Our target is a bacterial flavodoxin-like domain-containing protein.

Here is its sequence: MRALVVYETMWGNTGEIAKSIAEGIRTQQGVDDVQLVAAATAAEELPAKVDLLVVGGPTHAFSMSKASTRDSARQQGAPTVPERGIREWIDGLTTPPSPIMVATFDTRTVNPRLPGSAAKKAMKRLVGLGFRPAMKPESFGVHGYSGPIARGEVERAREWGAALTAT

And here is the starting minibinder: SPLDDALAAAKAYKKDPKEEKKFLKGIEGYMGKFPADGFEEIIEDGDAEESVEFFIDYLEEEQRKARRR

Backbone model:
Amino acid sequence: MRALVVYETMWGNTGEIAKSIAEGIRTQQGVDDVQLVAAATAAEELPAKVDLLVVGGPTHAFSMSKASTRDSARQQGAPTVPERGIREWIDGLTTPPSPIMVATFDTRTVNPRLPGSAAKKAMKRLVGLGFRPAMKPESFGVHGYSGPIARGEVERAREWGAALTAT
Amino acid sequence: SPLDDALAAAKAYKKDPKEEKKFLKGIEGYMGKFPADGFEEIIEDGDAEESVEFFIDYLEEEQRKARRR
Repeated sequence: MRALVVYETMWGNTGEIAKSIAEGIRTQQGVDDVQLVAAATAAEELPAKVDLLVVGGPTHAFSMSKASTRDSARQQGAPTVPERGIREWIDGLTTPPSPIMVATFDTRTVNPRLPGSAAKKAMKRLVGLGFRPAMKPESFGVHGYSGPIARGEVERAREWGAALTAT
Repeated sequence: SPLDDALAAAKAYKKDPKEEKKFLKGIEGYMGKFPADGFEEIIEDGDAEESVEFFIDYLEEEQRKARRR
């Protein structure tokens, strides 16, 4: 089984969650390869033989990031501000020739708690392209917009990654 | 206040989807253009019911905080 993890991060927190998810997947029997790729550089055509796609990004203004919300993060001091995030990557994806399993995740503030989920939005778009959900969209908590990641969430992300291969 | 206006508009939208424009303007007035656009996406996706409930709860808590100050 081959997995591809495509992620977007600006403050590093979502990238750390993505890395932990990939580590969790790697621990499972039957996993041959897990690749971790930033959305800004990911190809619009998936590599051959991907069995599981994982897509994640931070929640911005109730949804997936867009150019204007990423520019706002740059003005707030984000160390990494990609020109394109998971929204643009998903919108440019080619429809797979046969169903591929997909899971989505996001990072969201723990306080205040606000509506909206980049993971839920991403899953809806990916199912519309012909992907099959492996699990429900998942959120991981961060403190404020810059972090740190909330207590226990890195380990929970590893456990969530491990669970994806059991479906 | 922008908070009170946003809360009233959110409650009106919960009762009547025709109030969508006033609801989005209330979000914009309290939180800015980006959250208003993001919530419009939630509505377009058909996900408004749960998200509006969550948003009302958030605004009510913010209103309580403001009145204690």

Every structure, and every judgment that binding rises, falls or holds, is computed rather than measured.

We begin with G38F, using the starting binder as our reference. This glycine in the binder's third helix just grazes the target's A61 and F62. In terms of predicted binding, G38F makes the binder far inferior to the reference. No reliable pose emerges, possibly because there is no room for a ring here.

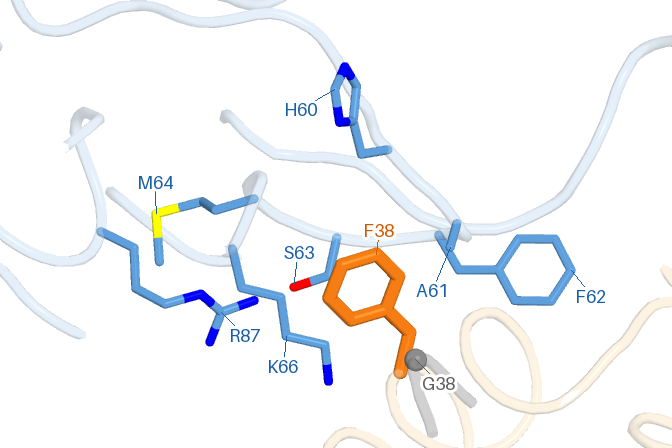
G38F laid onto the reference pose near target A61 and F62, with the old residue gray, the new one orange and the target's residues blue. In every panel, a dashed line is a polar contact in that particular model; the text counts only contacts that most of the models share.

Now take F34L/F54I. The binder's F34 rests on target S68 and T69, while F54, in the fourth helix, lies against the target loop at R113, L114 and P115. Owing to this pair, the complex is predicted to strengthen greatly. Both new residues keep those partners, although binder E41 loses its salt bridge to target K66. Smaller hydrophobic side chains may fit more comfortably, but we cannot credit either alone. This design becomes the reference.

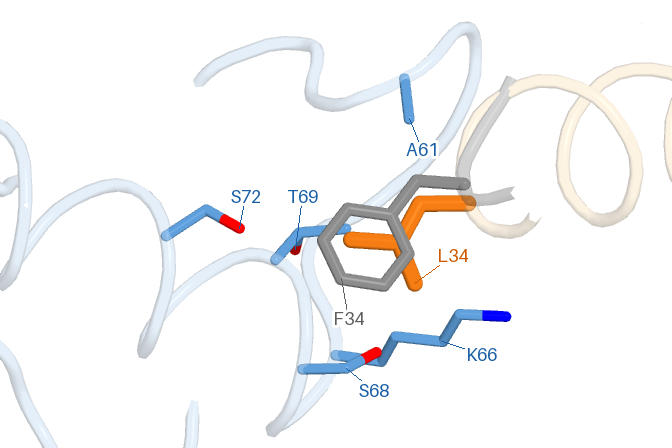
F34L beside target S68 and T69.

Next is I42T/I54E. Binder I42 brushes target F62 and G116, and I54 sits on target R113 through P115. The computed effect on binding, judged against the reference, is a large reduction. The binder has no dependable placement, perhaps because both replacements bring polar groups to a largely nonpolar surface.

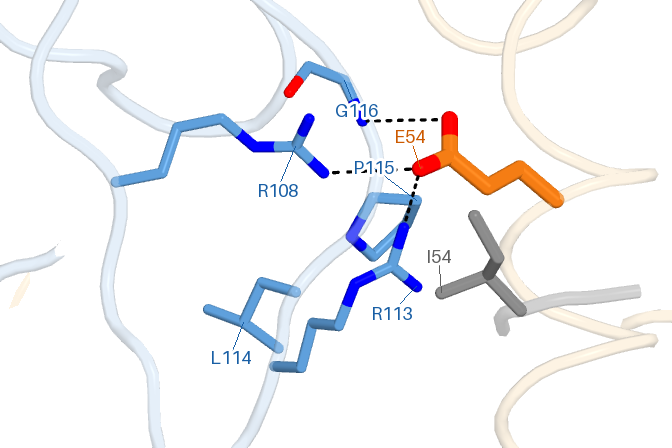
I54E beside target R113, L114 and P115.

I42D/I54R puts charges at those same positions, facing target F62 and the R113 loop. The predicted binding verdict: much worsened. Again the pose is uncertain. Designs with either charge at 54 fare badly, which suggests a need for hydrophobic packing, though 42 changes in both.

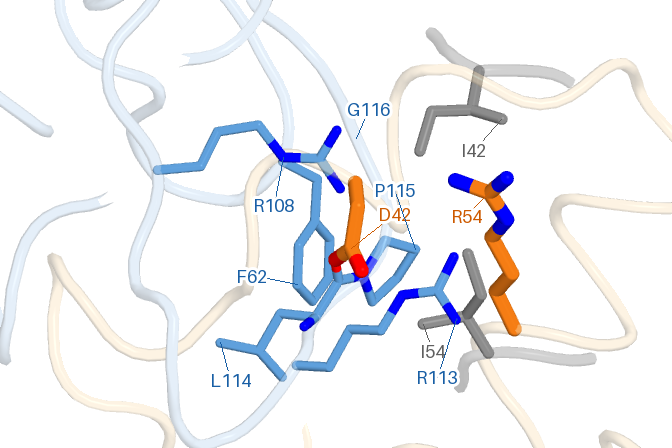
I42D/I54R laid onto the reference pose near target F62 and R113 through G116.

G38A/F39V alters the glycine beside target A61 and F62, along with a ring that presses on target F62 and P115. Here is the call: predicted binding is far down. No convincing complex forms in the model. Crowding at 38, lost packing at 39, or both could be responsible.

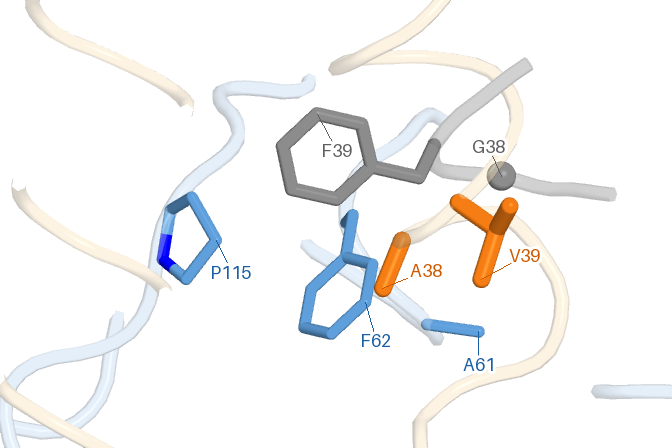
G38A/F39V laid onto the reference pose near target A61, F62 and P115.

D37K reverses the charge of a residue that forms a salt bridge with target K66. For binding the target, it is expected to leave the binder far inferior to the reference. The lysine hardly reaches K66, and a new bridge from binder E50 to target R113 does not compensate. Trading attraction for repulsion is the likely cost.

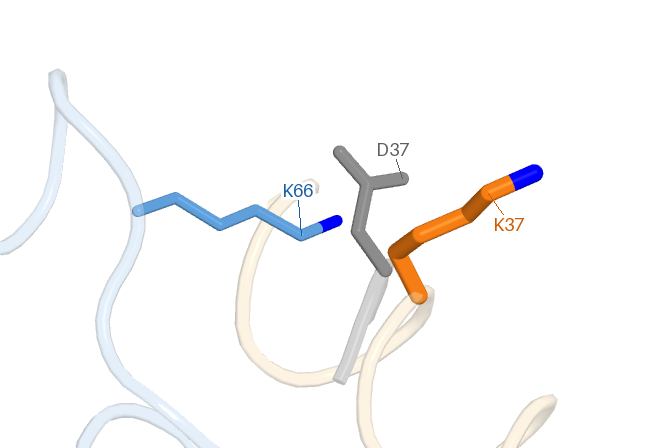
D37K beside target K66.

M31Q/P35F changes residues in the binder's second and third helices that both lean on target F62. With this pair, the modelled complex stays about as strong as before. Q31 scarcely meets F62, but F35 covers target A61 and F62, and binder I42 settles against F62. Binder D37 loses its bridge to target K66. Gains and losses may cancel, and we keep the reference.

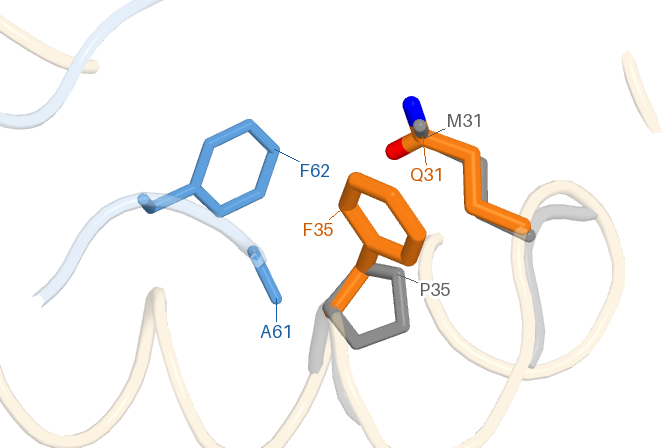
M31Q/P35F beside target A61 and F62.

Consider L34F/I54D, where the leucine lies on target S68 and T69 and the isoleucine on target R113 through P115. The effect on predicted binding is a steep reduction. F34 keeps the leucine's partners, whereas D54 only skims P115, and target K66 pairs with binder E41 instead of D37. Lost packing on the loop is a plausible cause, though the ring at 34 may contribute.

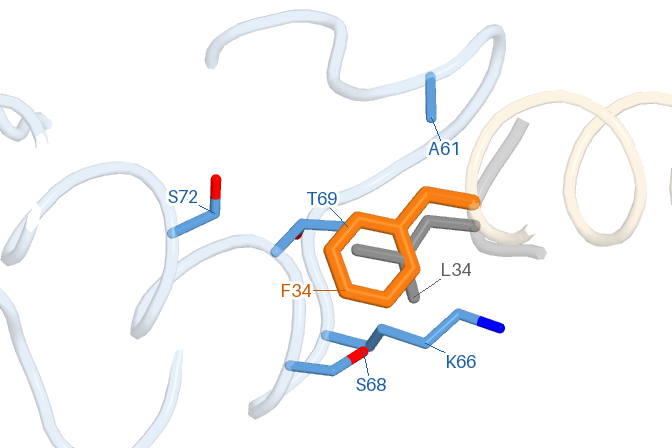
L34F beside target K66, S68 and T69.

In D45E/F55I, the original aspartate lies against target K121 and K124, with a salt bridge to K121, and the phenylalanine contacts target F62 and P115. The computed verdict on binding: worsened. E45 keeps the bridge and makes a backbone hydrogen bond with K124, but loses the packing; I55 retains only P115. Binder E50 gains a bridge to target R113, while binder D37 loses its own to target K66. The longer acid may fit less snugly, but its effect is not isolated.

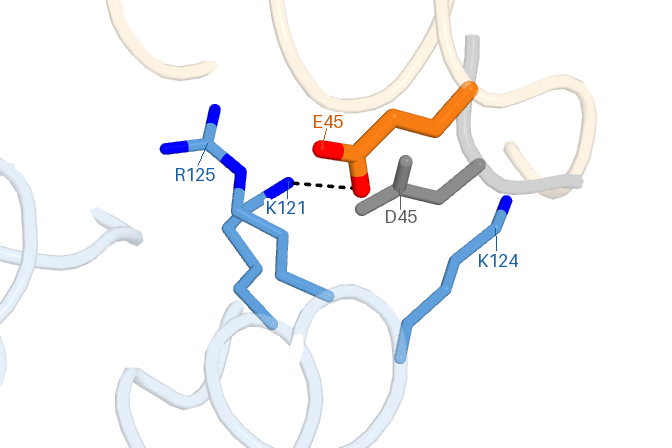
D45E beside target K121 and K124.

Now E41W/I54F. Binder E41 hydrogen-bonds to target S63, forms salt bridges with R87 and K121, and rests against K121; binder I54 covers the target's R113 loop. The call is that predicted binding is sharply down. There is no trustworthy pose. Tryptophan cannot supply those salt bridges, and restoring F54 may add to the cost.

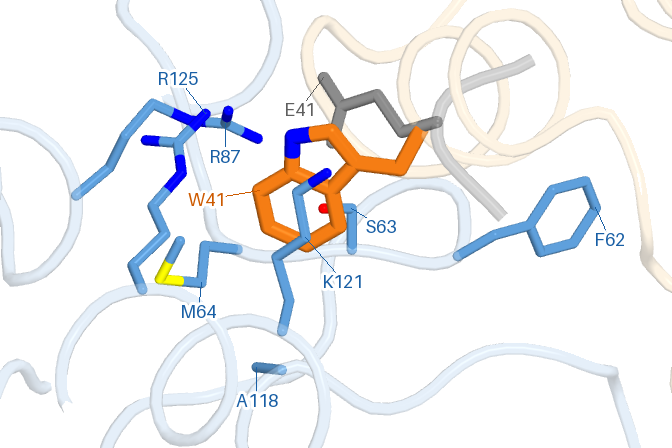
E41W laid onto the reference pose near target S63, R87 and K121.

E41W/Y58F replaces that same glutamate and removes the hydroxyl from a tyrosine lying on target P112 and L114. In modelled binding, this design is far inferior to the reference, and its placement is unresolved. Suspicion falls on the shared tryptophan, although it is never tested alone.

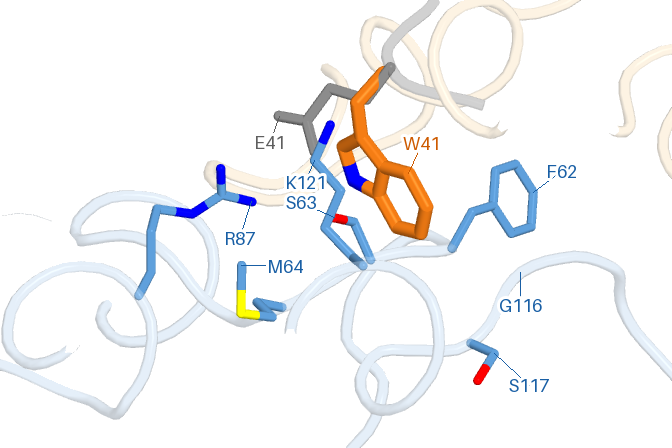
E41W laid onto the reference pose near target F62, S63, R87 and K121.

With S51A/F55T, we change a serine at the fringe of target P115 and G116 and the ring that meets target F62 and P115. The complex is predicted to hold about as well as before. Both new residues merely graze P115, and binder E50 bridges to target R113. A ring at 55 seems dispensable, at least alongside A51. The reference stays.

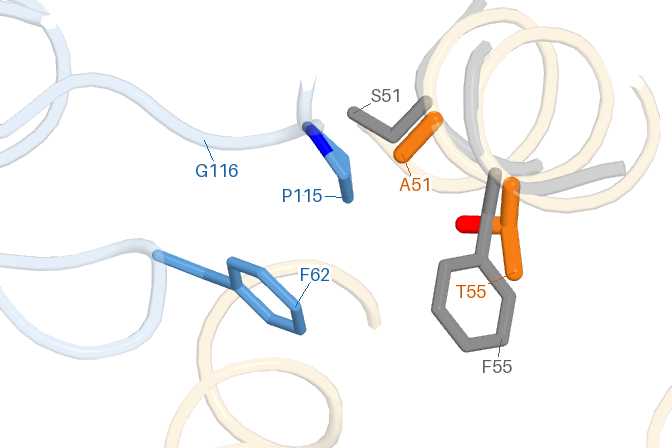
S51A/F55T beside target F62, P115 and G116.

I54M/Y58R changes residues that together cover the target loop from P112 to P115. The expected effect on binding is a large reduction. With no reliable pose, we can only suspect that flexible methionine and charged arginine match this loop poorly.

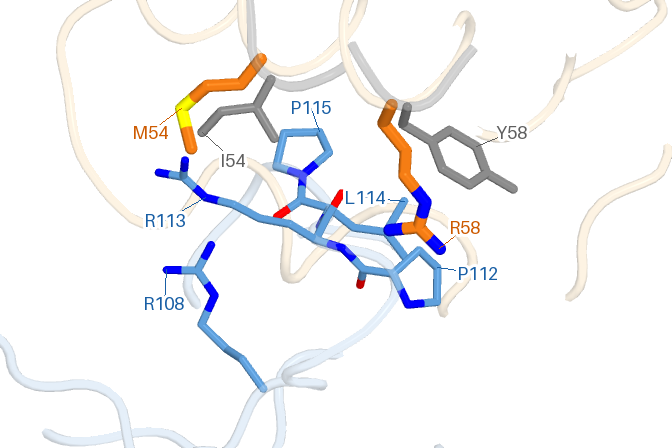
I54M/Y58R laid onto the reference pose along target P112 through P115.

E41D/I54D shortens the acid that reaches target S63, R87 and K121, and replaces the isoleucine on the target's R113 loop. The predicted binding verdict: greatly worsened. The contacts cannot be read with confidence. D41 may fall short of its partners, but D54 has already appeared in a poor design and could explain the drop.

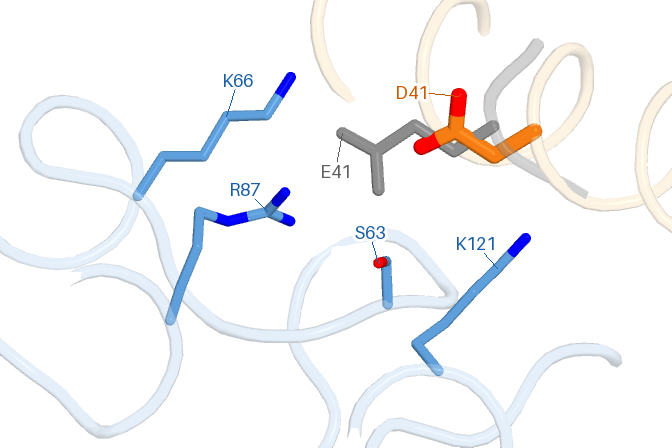
E41D beside target S63, R87 and K121.

F39Y/F55V alters two rings that each touch target F62 and P115. Here the call is that computed binding is far down, with no settled pose. Since similarly shaped threonine was tolerated at 55, the added hydroxyl at 39 is the likelier cause.

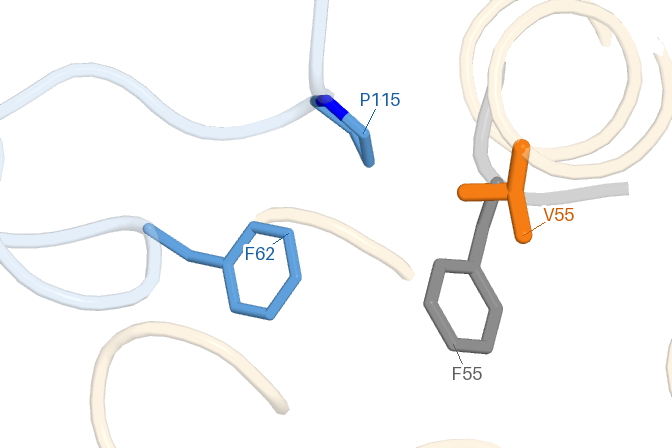
F55V beside target F62 and P115.

Then comes P35Y/F55Y. The proline contacts target F62, and the phenylalanine both F62 and P115. In predicted binding, this pair makes the binder superior to the reference. Y35 spans target A61 and F62, Y55 keeps P115, and binder I42 closes onto F62. Broader coverage of that patch may help, though F35 made similar contacts without a net gain, and neither tyrosine is tested alone. This is our new reference.

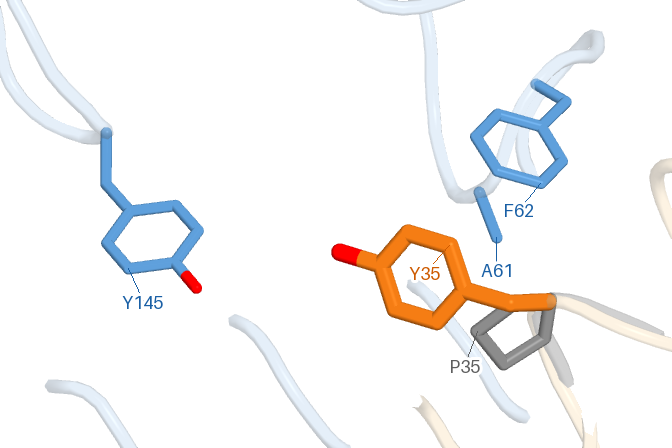
P35Y beside target A61 and F62.

E41Q/D45Y neutralizes the acid serving target S63, R87 and K121 and the acid beside target K121 and K124. Owing to these replacements, the complex is expected to weaken severely. It has no dependable pose, plausibly because that positive patch loses its countercharges.

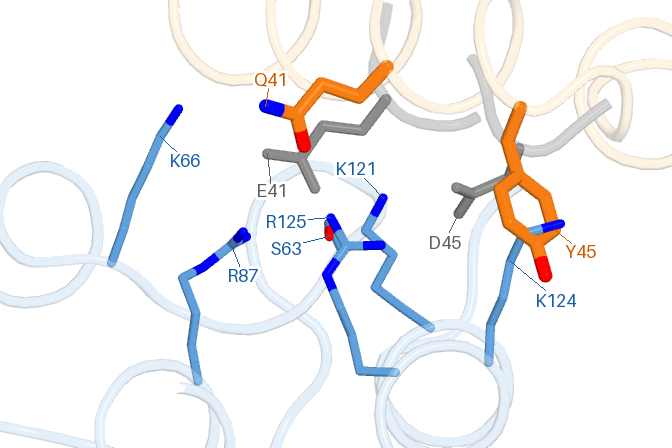
E41Q/D45Y laid onto the reference pose near target S63, R87, K121 and K124.

F39R/D45E replaces the ring on target F62 and P115 and lengthens the acid at target K121 and K124. The modelled effect on binding is a large reduction, and the pose is again unclear. Burying arginine among nonpolar residues is probably costly, and E45 may contribute.

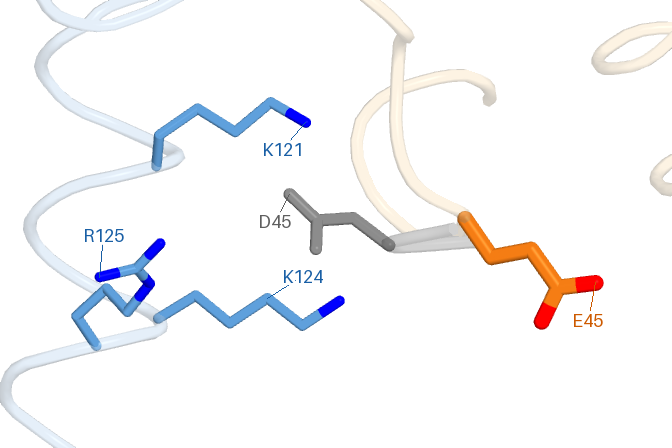
D45E beside target K121, K124 and R125.

L34D puts an acid in place of the leucine resting on target S68 and T69. The predicted binding verdict: improved. D34 nestles against target K66 and T69, forms a salt bridge with K66 and hydrogen-bonds to S68. Binder Y55 gains packing on target F62 as binder I42 loses it, and binder E41 gives up its bridge to target K121. Aspartate apparently suits this polar site better than leucine does, and we keep it.

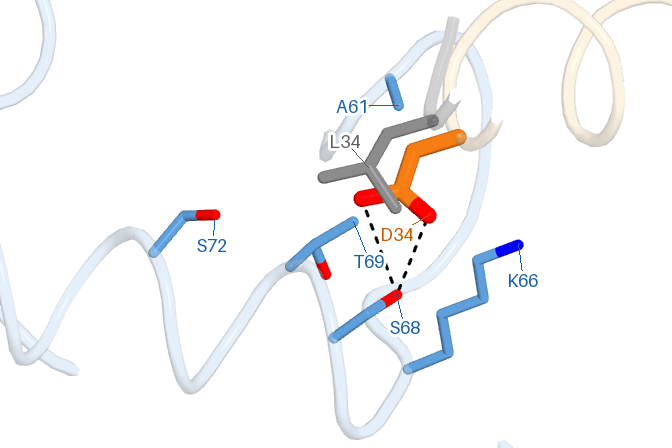
L34D beside target K66, S68 and T69.

The best design overall therefore carries F34D/P35Y/F54I/F55Y. It is predicted to bind far better than the start, with a confidently modelled interface.

Here is its sequence: SPLDDALAAAKAYKKDPKEEKKFLKGIEGYMGKDYADGFEEIIEDGDAEESVEIYIDYLEEEQRKARRR

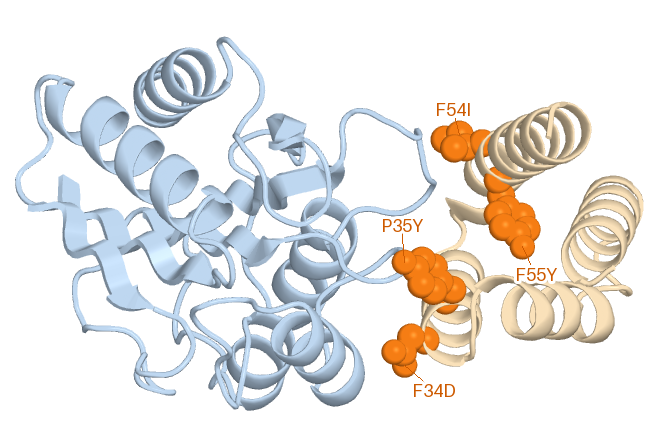
The whole final complex, with the target pale blue, the binder pale orange and side chains that differ from the start as orange spheres.

So what does this target want? The predictions favor acids along the binder's third helix: D34 and D37 for target K66, E41 for target S63 and R87, and D45 for target K121 and K124. Around target F62 they favor nonpolar packing from binder F39 and Y35, supported by M31, with glycine left at 38. Along the target's P112 to P115 loop they favor binder I54 and Y58, while 55, a tyrosine in the best design, seems more forgiving.

They argue against lysine at binder position 37 and bulk at 38. On the less direct evidence of paired replacements, they also argue against charge at 54 or 58, polar residues at 42, and replacing F39, E41 or D45.